Student: The target is a DUF6998 domain-containing protein from the Bacillus cereus group, possibly just one domain of it, and the binder is a nanobody.

Target: MLSEEDYDNMTVAEGLEHYSRLMKMFRKKGVIRTNMLVGDMGEYIAVEHYNATSSLPNLRLVEIGAKDIDAISDTNERYSIKASSGSATGIFKGLNPPNSNLPEGKKFEYAIVVLFNDDMKLRAIYEFDWQSFLEVKLWSNTHTAWYINISEKSKRKSKIIYER

Starting nanobody: QVQLQESGGGLVQAGGSLRLSCAASGYSIDDFAMGWYRQAPGKEREFVAAIIFWDVTSYADSVKGRFTISRDNAKNTVYLQMNSLKPEDTAVYYCAARLYGERGFRYWGQGTQVTVSS

Predicted structure:
């Protein structure tokens, strides 16, 4: 059995592996019925992947309370980061609803979509610039907000950052 | 402080292969993004490859498909398998480490020379 000190001394990689195995066991035994929320994991891995890759900008996560963005590059480009264990993201807040007469102000320069498989391992990372985001966004009547669904069609509008 | 020591460099014919190793001491490489950079005479140091947790990798376009970065956490070692070598790959190769959450690769080895002859 692991002690509190064992947990305090784990690397992030070790901790993520243990976490994934526990969630898989809980799903198998019916304790939880859906995939866990992957949002924080998606932000973390996207930032670390960008920062380890010379051809990509360096990102830093914004402080809690920053309006409608998750990260900023060293050149002040704004990023929204969404994750999913399926193909559809969570919602993008603060956008005009369909058929609005109001002009849509740019909320971010890029959106990053991070996909995980059922084992909670990274499957893919896609980047959409603002124009591409506007072209691929879909409306959710249930959530009264926009989201992205990754399909062959929407992928063609992205820059593919990583695929397993 | 993490300390990095490269090995495995040498002279090789074009089309050949080499495997570089980077032994780390002082800290577990599990805590770091690990990378390979190279510098040819008179040129800026350039990115070659990186590996982060879950073995997520990235490569410079010029080496993609020919080079493979990997790691062995039990040996605290990172590798660069270099195949189909070209004279343009001639450089000093540096192992680098970046602590997750920090800016930039701040820890560097002394480098190992790779020379690819025609």
């Amino acid at each position: 059995m692991l002690s509190e000190e064992d947990y305090d001394n784990m690397t992030v990689a070790e901790g993520l592996e243990h976490y994934s195995r526990l969630m898989k066991m809980f799903r198998k035994k019916g304790v939880i019925r859906t995939n866990m929320l992957v949002g924080d994991m998606g932000e973390y891995i996207a930032v670390e992947h960008y920062n380890a890759t010379s051809s990509l900008p360096n990102l830093r996560l914004v402080e809690i309370g920053a309006k409608d963005i998750d990260a900023i590059s060293d050149t002040n480009e704004r990023y929204s980061i969404k994750a999913s264990s399926g193909s559809a993201t969570g919602i993008f807040k603060g956008l005009n609803p369909p058929n609005s007469n109001l002009p849509e102000g740019k909320k971010f320069e890029y959106a990053i979509v991070v996909l995980f498989n059922d084992d909670m391992k990274l499957r893919a990372i896609y980047e959409f610039d603002w124009q591409s985001f506007l072209e691929v966004k879909l409306w959710s009547n249930t959530h009264t907000a926009w989201y992205i669904n990754i399909s062959e069609k929407s992928k063609r509008k992205s820059k593919i950052i990583y695929e397993r | 402080q993490v300390q990095l020591q490269e090995s495995g460099g040498g002279l090789v014919q074009a089309g050949g292969s080499l495997r570089l190793s980077c032994a780390a001491s002082g800290y577990s490489i599990d805590d770091f993004a690990m990378g390979w950079y190279r510098q040819a005479p008179g040129k800026e140091r350039e990115f070659v490859a990186a590996i982060i947790f879950w073995d997520v990798t990235s490569y410079a376009d010029s080496v993609k498909g020919r080079f493979t970065i990997s790691r062995d956490n039990a040996k605290n070692t990172v590798y660069l398998q270099m195949n189909s070598l070209k004279p343009e790959d001639t450089a000093v190769y540096y192992c680098a480490a970046r602590l997750y959450g920090e800016r930039g690769f701040r820890y560097w080895g002394q480098g190992t020379q790779v020379t690819v002859s025609s």

Where do they meet?

Tutor: On a largely helical surface including the target's Leu16, Tyr44, Ile45, Glu48, His49 and Ala52, with loop residues Thr53 and Leu122 alongside. Nanobody numbering is sequential, and every substitution is in the nanobody. All structures and binding effects here are computed, not measured.

Student: Is binding predicted to be lost with D30N/I52E/S58Y/F105P, spread over all three CDRs?

Tutor: Yes, it declines sharply, and no reliable pose emerges. Originally, Asp30 lies against the target's Thr11, Ile52 against Glu48 and His49, Ser58 against Thr53, and Phe105 against Ala52. A glutamate beside the target's Glu48 could be repelled, but no single substitution can be blamed.

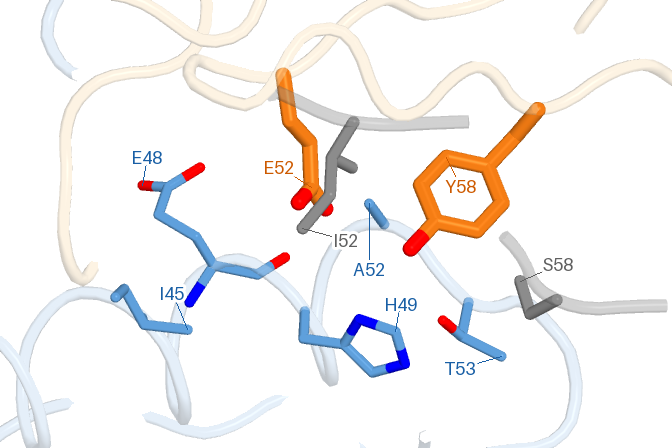
I52E and S58Y near the target's Glu48, His49 and Thr53, with old side chains gray, new ones orange and target residues blue. Each close-up shows one of several predicted models, with close polar atoms joined by dashes; the text counts only contacts that most of the models share.

Student: For G101R, in CDR3, which way does predicted binding move?

Tutor: Steeply downward. Gly101 hydrogen-bonds through its backbone to the target's Glu48, whereas the variant has no dependable placement. Arginine may be too long here, despite its complementary charge.

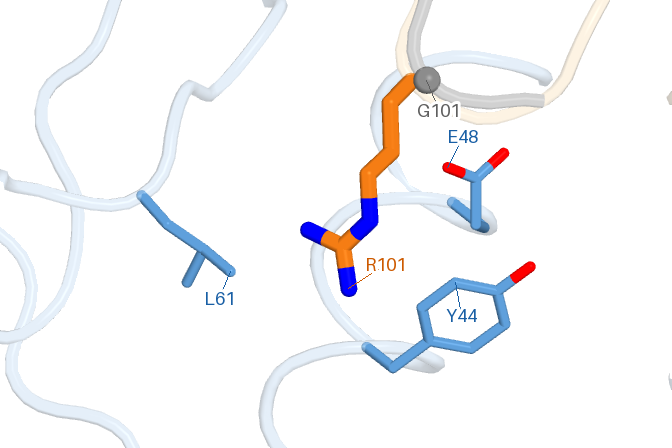
G101R beside the target's Tyr44, Glu48 and Leu61.

Student: What is the expected outcome of D30P, in CDR1?

Tutor: Probably much diminished binding, with the pose uncertain. Asp30 touches the target's Thr11 and sits near the like-charged Glu14. Proline removes that charge, but may distort the loop.

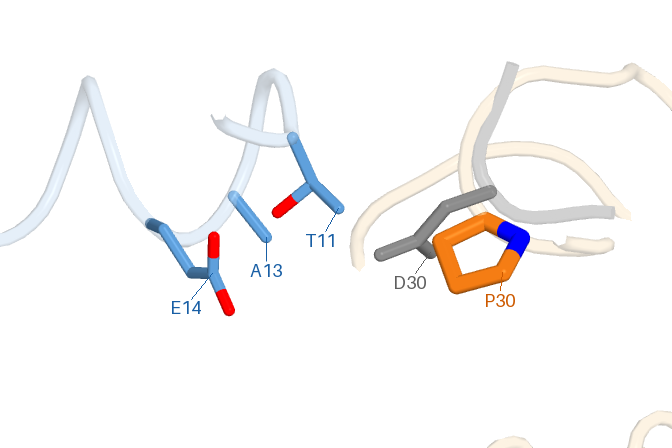
D30P near the target's Thr11, Ala13 and Glu14.

Student: Is S58R, in CDR2, modelled as a poorer binder than the reference?

Tutor: Yes, far poorer, with no convincing complex. Ser58 nestles against the target's Thr53 and hydrogen-bonds to it, an arrangement a long, charged side chain probably cannot reproduce.

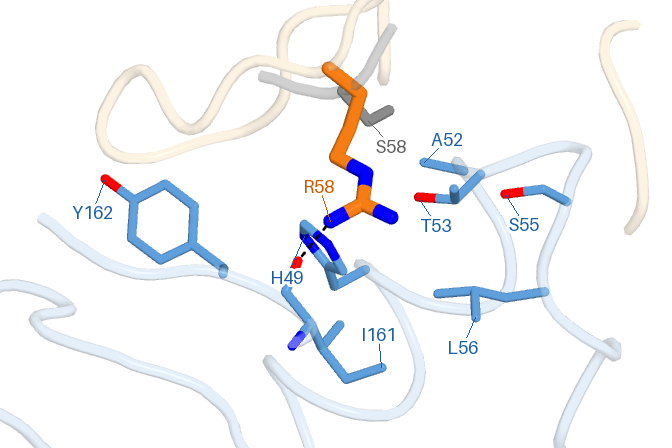
S58R near the target's His49, Thr53 and Tyr162.

Student: Does R98Y, in CDR3, cost predicted binding?

Tutor: Yes, heavily, and the pose becomes unreliable. Arg98 makes a salt bridge with the target's Glu48, hydrogen-bonds to its backbone and touches Asn51. Tyrosine cannot supply the charge, and its rigid ring may fit badly.

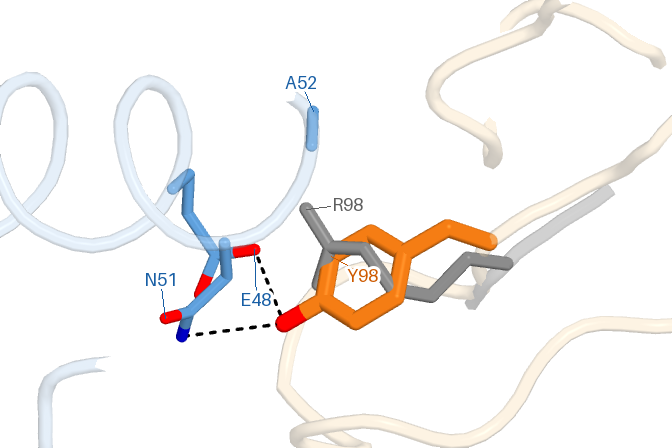
R98Y beside the target's Glu48, Asn51 and Ala52.

Student: In which direction does S58I shift computed binding?

Tutor: Far downward, without a trustworthy pose. Isoleucine lacks serine's hydroxyl for bonding to the target's Thr53, and its branched bulk may crowd the spot.

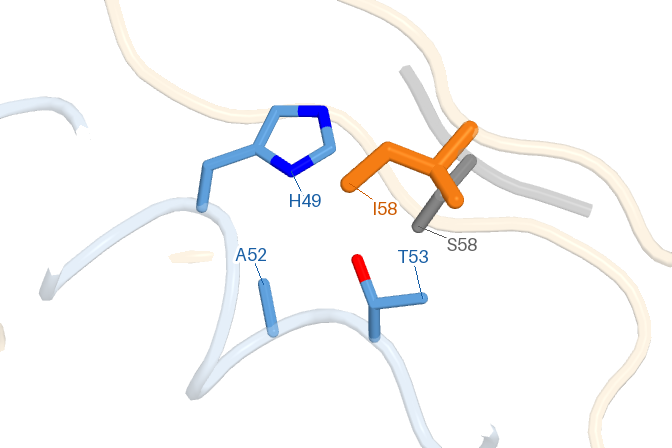
S58I near the target's His49, Ala52 and Thr53.

Student: What should we expect from D31S/A50L/F53L/Y100W?

Tutor: Probably much weaker binding; the nanobody finds no settled position. In the reference, Asp31 grazes the target's Thr11, Ala50 meets Ala52, and Tyr100 rests on Glu48. Phe53 covers the target's Leu16, Tyr44, Ile45 and Glu48. Shrinking that ring or enlarging Ala50 could each hurt, but the effects are inseparable.

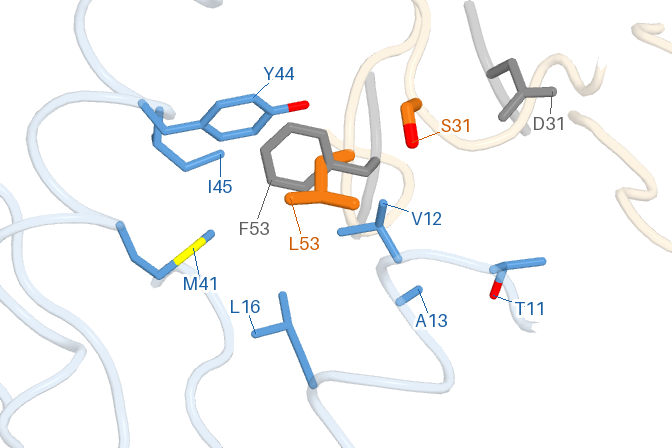
F53L and D31S near the target's Thr11, Leu16, Tyr44 and Ile45.

Student: Is T57A, in CDR2, predicted to bind more poorly than the reference?

Tutor: No, it binds better and becomes the reference. Threonine and alanine both merely brush the target's His49 and Tyr162, so contacts don't explain the gain.

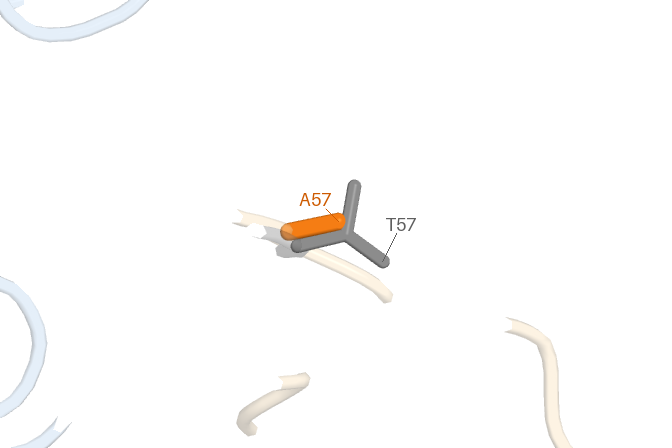
T57A, with no target residue close enough to be drawn.

Student: Is predicted binding lost with A57Q?

Tutor: Yes, it declines. Glutamine skims the same target residues, and although the nanobody's Phe53 now reaches the target's Ala13, alanine stays. Perhaps a small residue at 57 suits the loop's shape.

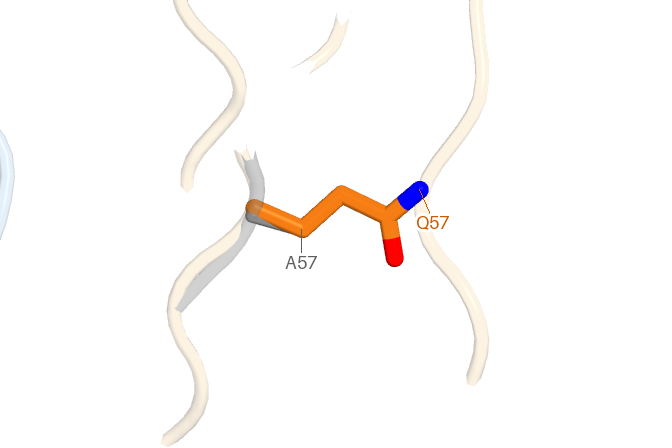
A57Q, with no target residue near enough to show.

Student: For S58H, which way does modelled binding go?

Tutor: Sharply downward, with no credible pose. Histidine can hydrogen-bond, so polarity alone seems insufficient. Like arginine and isoleucine, it is probably too large beside the target's Thr53.

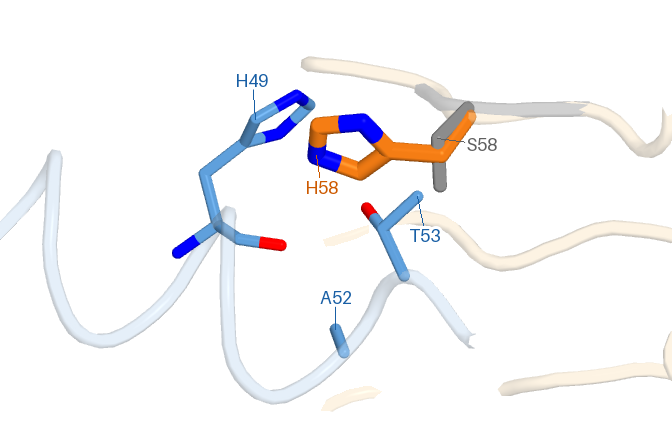
S58H, laid onto the reference pose, near the target's His49, Ala52 and Thr53.

Student: What is the expected outcome of V56Y, also in CDR2?

Tutor: Probably greatly diminished binding, and no clear pose. Val56 sits among the target's His49, Leu122 and Tyr162, a largely nonpolar niche that a tyrosine ring may overfill.

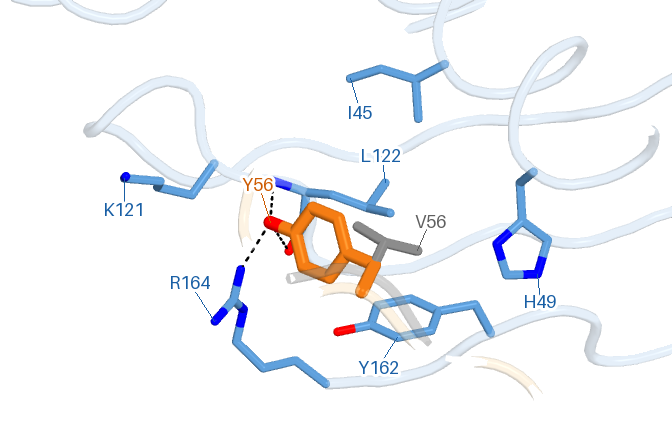
V56Y among the target's His49, Leu122 and Tyr162.

Student: Is V56A computed to be a poorer binder than the reference?

Tutor: Yes, much poorer, again with the placement unresolved. Alanine probably leaves empty the space that valine fills against the target's His49, Leu122 and Tyr162.

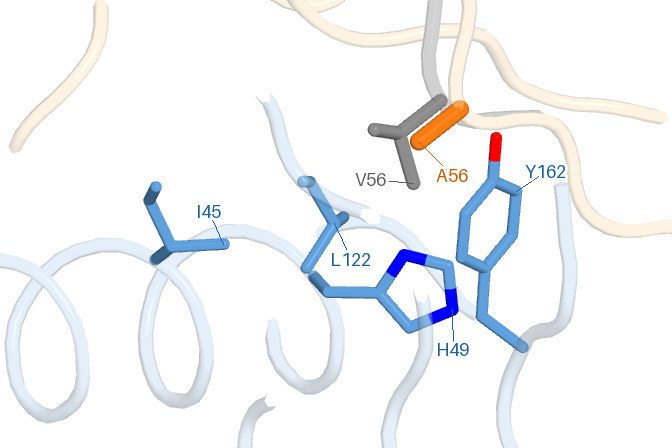
V56A facing the target's His49, Leu122 and Tyr162.

Student: Does predicted binding fall with V56I?

Tutor: No, it rises, and Ile56 is carried forward. It touches the same target residues as valine, although the nanobody's Trp54 loses contact with the target's Phe116. Isoleucine keeps valine's branching next to the backbone and adds a carbon, plausibly filling the niche better.

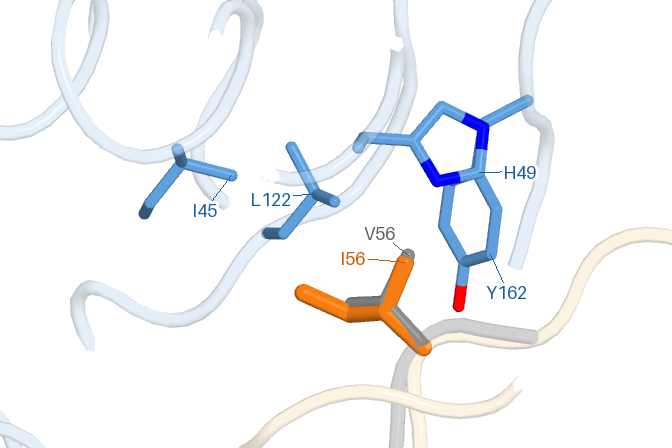
V56I among the target's Ile45, His49, Leu122 and Tyr162.

Student: Which direction does predicted binding take with A50V, in CDR2?

Tutor: Strongly downward. Valine still meets the target's Ala52, but the nanobody's Ile52 comes away from the target's Glu48, Trp54 from Met41, and Ser58 loses its hydrogen bond to Thr53. The added bulk seems to wedge the surfaces apart.

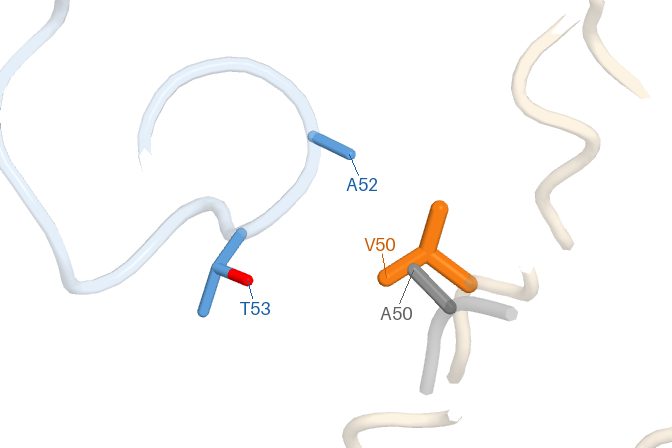
A50V beside the target's Ala52 and Thr53.

Student: What is expected of F105Y, in CDR3?

Tutor: Probably improved binding, making this the reference. The ring still rests on the target's Ala52, and the new hydroxyl can hydrogen-bond to that residue's backbone. That likely outweighs the loss of the light touch between the nanobody's Asp31 and the target's Thr11.

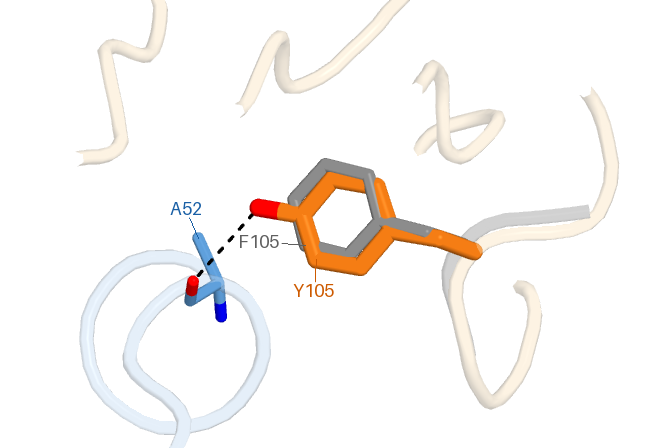
F105Y beside the target's Ala52.

Student: Is I56L a poorer predicted binder than the reference?

Tutor: Yes, far poorer. Leucine keeps isoleucine's partners, and Phe53 and Trp54 gain the target's Val12 and Phe116, respectively. But Asp30 loses a hydrogen bond to the target's Thr11, and Tyr105 no longer rests on Ala52. Leucine branches farther from the backbone, which may shift the whole nanobody.

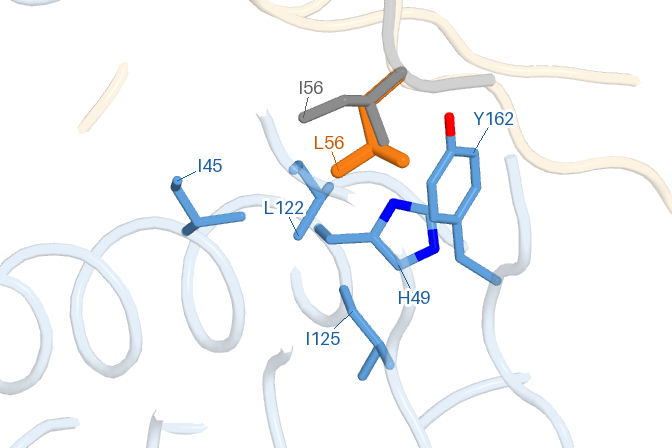
I56L among the target's His49, Leu122 and Tyr162.

Student: Is binding expected to be lost with R98N?

Tutor: Yes, it declines. Short, neutral asparagine gives up arginine's salt bridge and hydrogen bond with the target's Glu48, and only grazes Asn51. A new contact between the nanobody's Arg103 and the target's Asn58 apparently doesn't compensate.

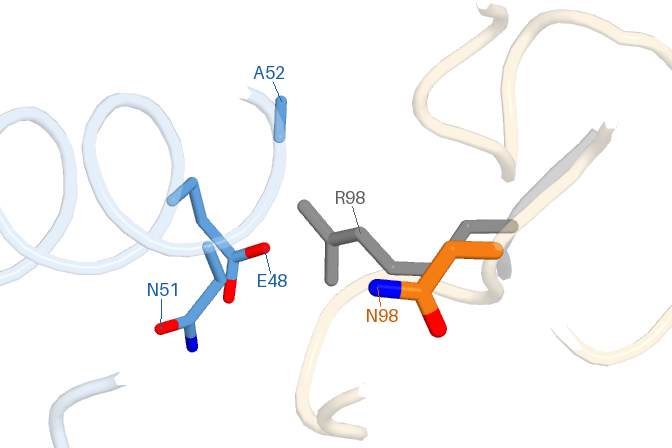
R98N near the target's Glu48, Asn51 and Ala52.

Student: For D31N/F32Y/R98K/G101N, in CDR1 and CDR3, which way does predicted binding move?

Tutor: Upward, and all four are kept. Lys98 retains the salt bridge to the target's Glu48 and touches Asn51 and Ala52, though arginine's bond to the Glu48 backbone goes. Asn101 preserves glycine's backbone bond to Glu48 and adds a hydrogen bond to the target's Tyr44. Residue 31 still only brushes the target's Thr11, and residue 32 has no lasting contact before or after.

Elsewhere, the nanobody's Tyr37 gains a hydrogen bond to the target's Ser54, and Arg103 one to the Leu59 backbone. The richer polar network may explain the gain, but no substitution can take individual credit.

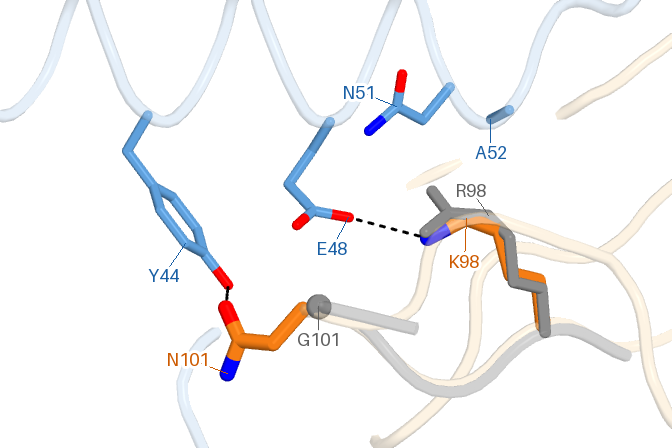
R98K and G101N near the target's Tyr44, Glu48, Asn51 and Ala52.

Student: Which design is best overall?

Tutor: The one carrying D31N/F32Y/V56I/T57A/R98K/G101N/F105Y. It is predicted to bind far better than the start, with a confidently modelled interface.

Final nanobody: QVQLQESGGGLVQAGGSLRLSCAASGYSIDNYAMGWYRQAPGKEREFVAAIIFWDIASYADSVKGRFTISRDNAKNTVYLQMNSLKPEDTAVYYCAAKLYNERGYRYWGQGTQVTVSS

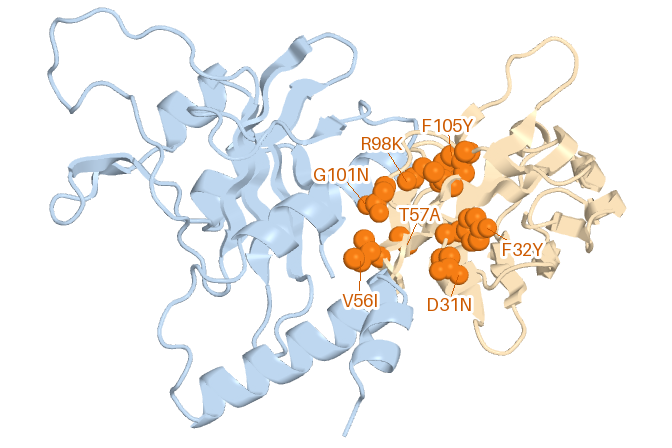
The final complex, with the target pale blue, the nanobody pale orange and side chains that differ from the start as orange spheres.

Student: So what does this target want from a binder?

Tutor: The predictions favor a closely fitted, hydrophobic CDR2. The nanobody's Phe53 and Trp54 cover the target's Leu16 and Ile45, though neither is changed alone. Isoleucine at 56 best suits the niche of His49, Leu122 and Tyr162. Small residues are preferred at 50, 57 and 58, with Ser58 bonding to the target's Thr53.

In CDR3, they favor a positive charge at 98 and a backbone hydrogen bond from 101, both directed at the target's Glu48, plus tyrosine at 105 for the Ala52 backbone. They disfavor proline at 30, extra bulk at 50 or 58, alanine, leucine or tyrosine at 56, glutamine at 57, the neutral residues tried at 98, and arginine at 101.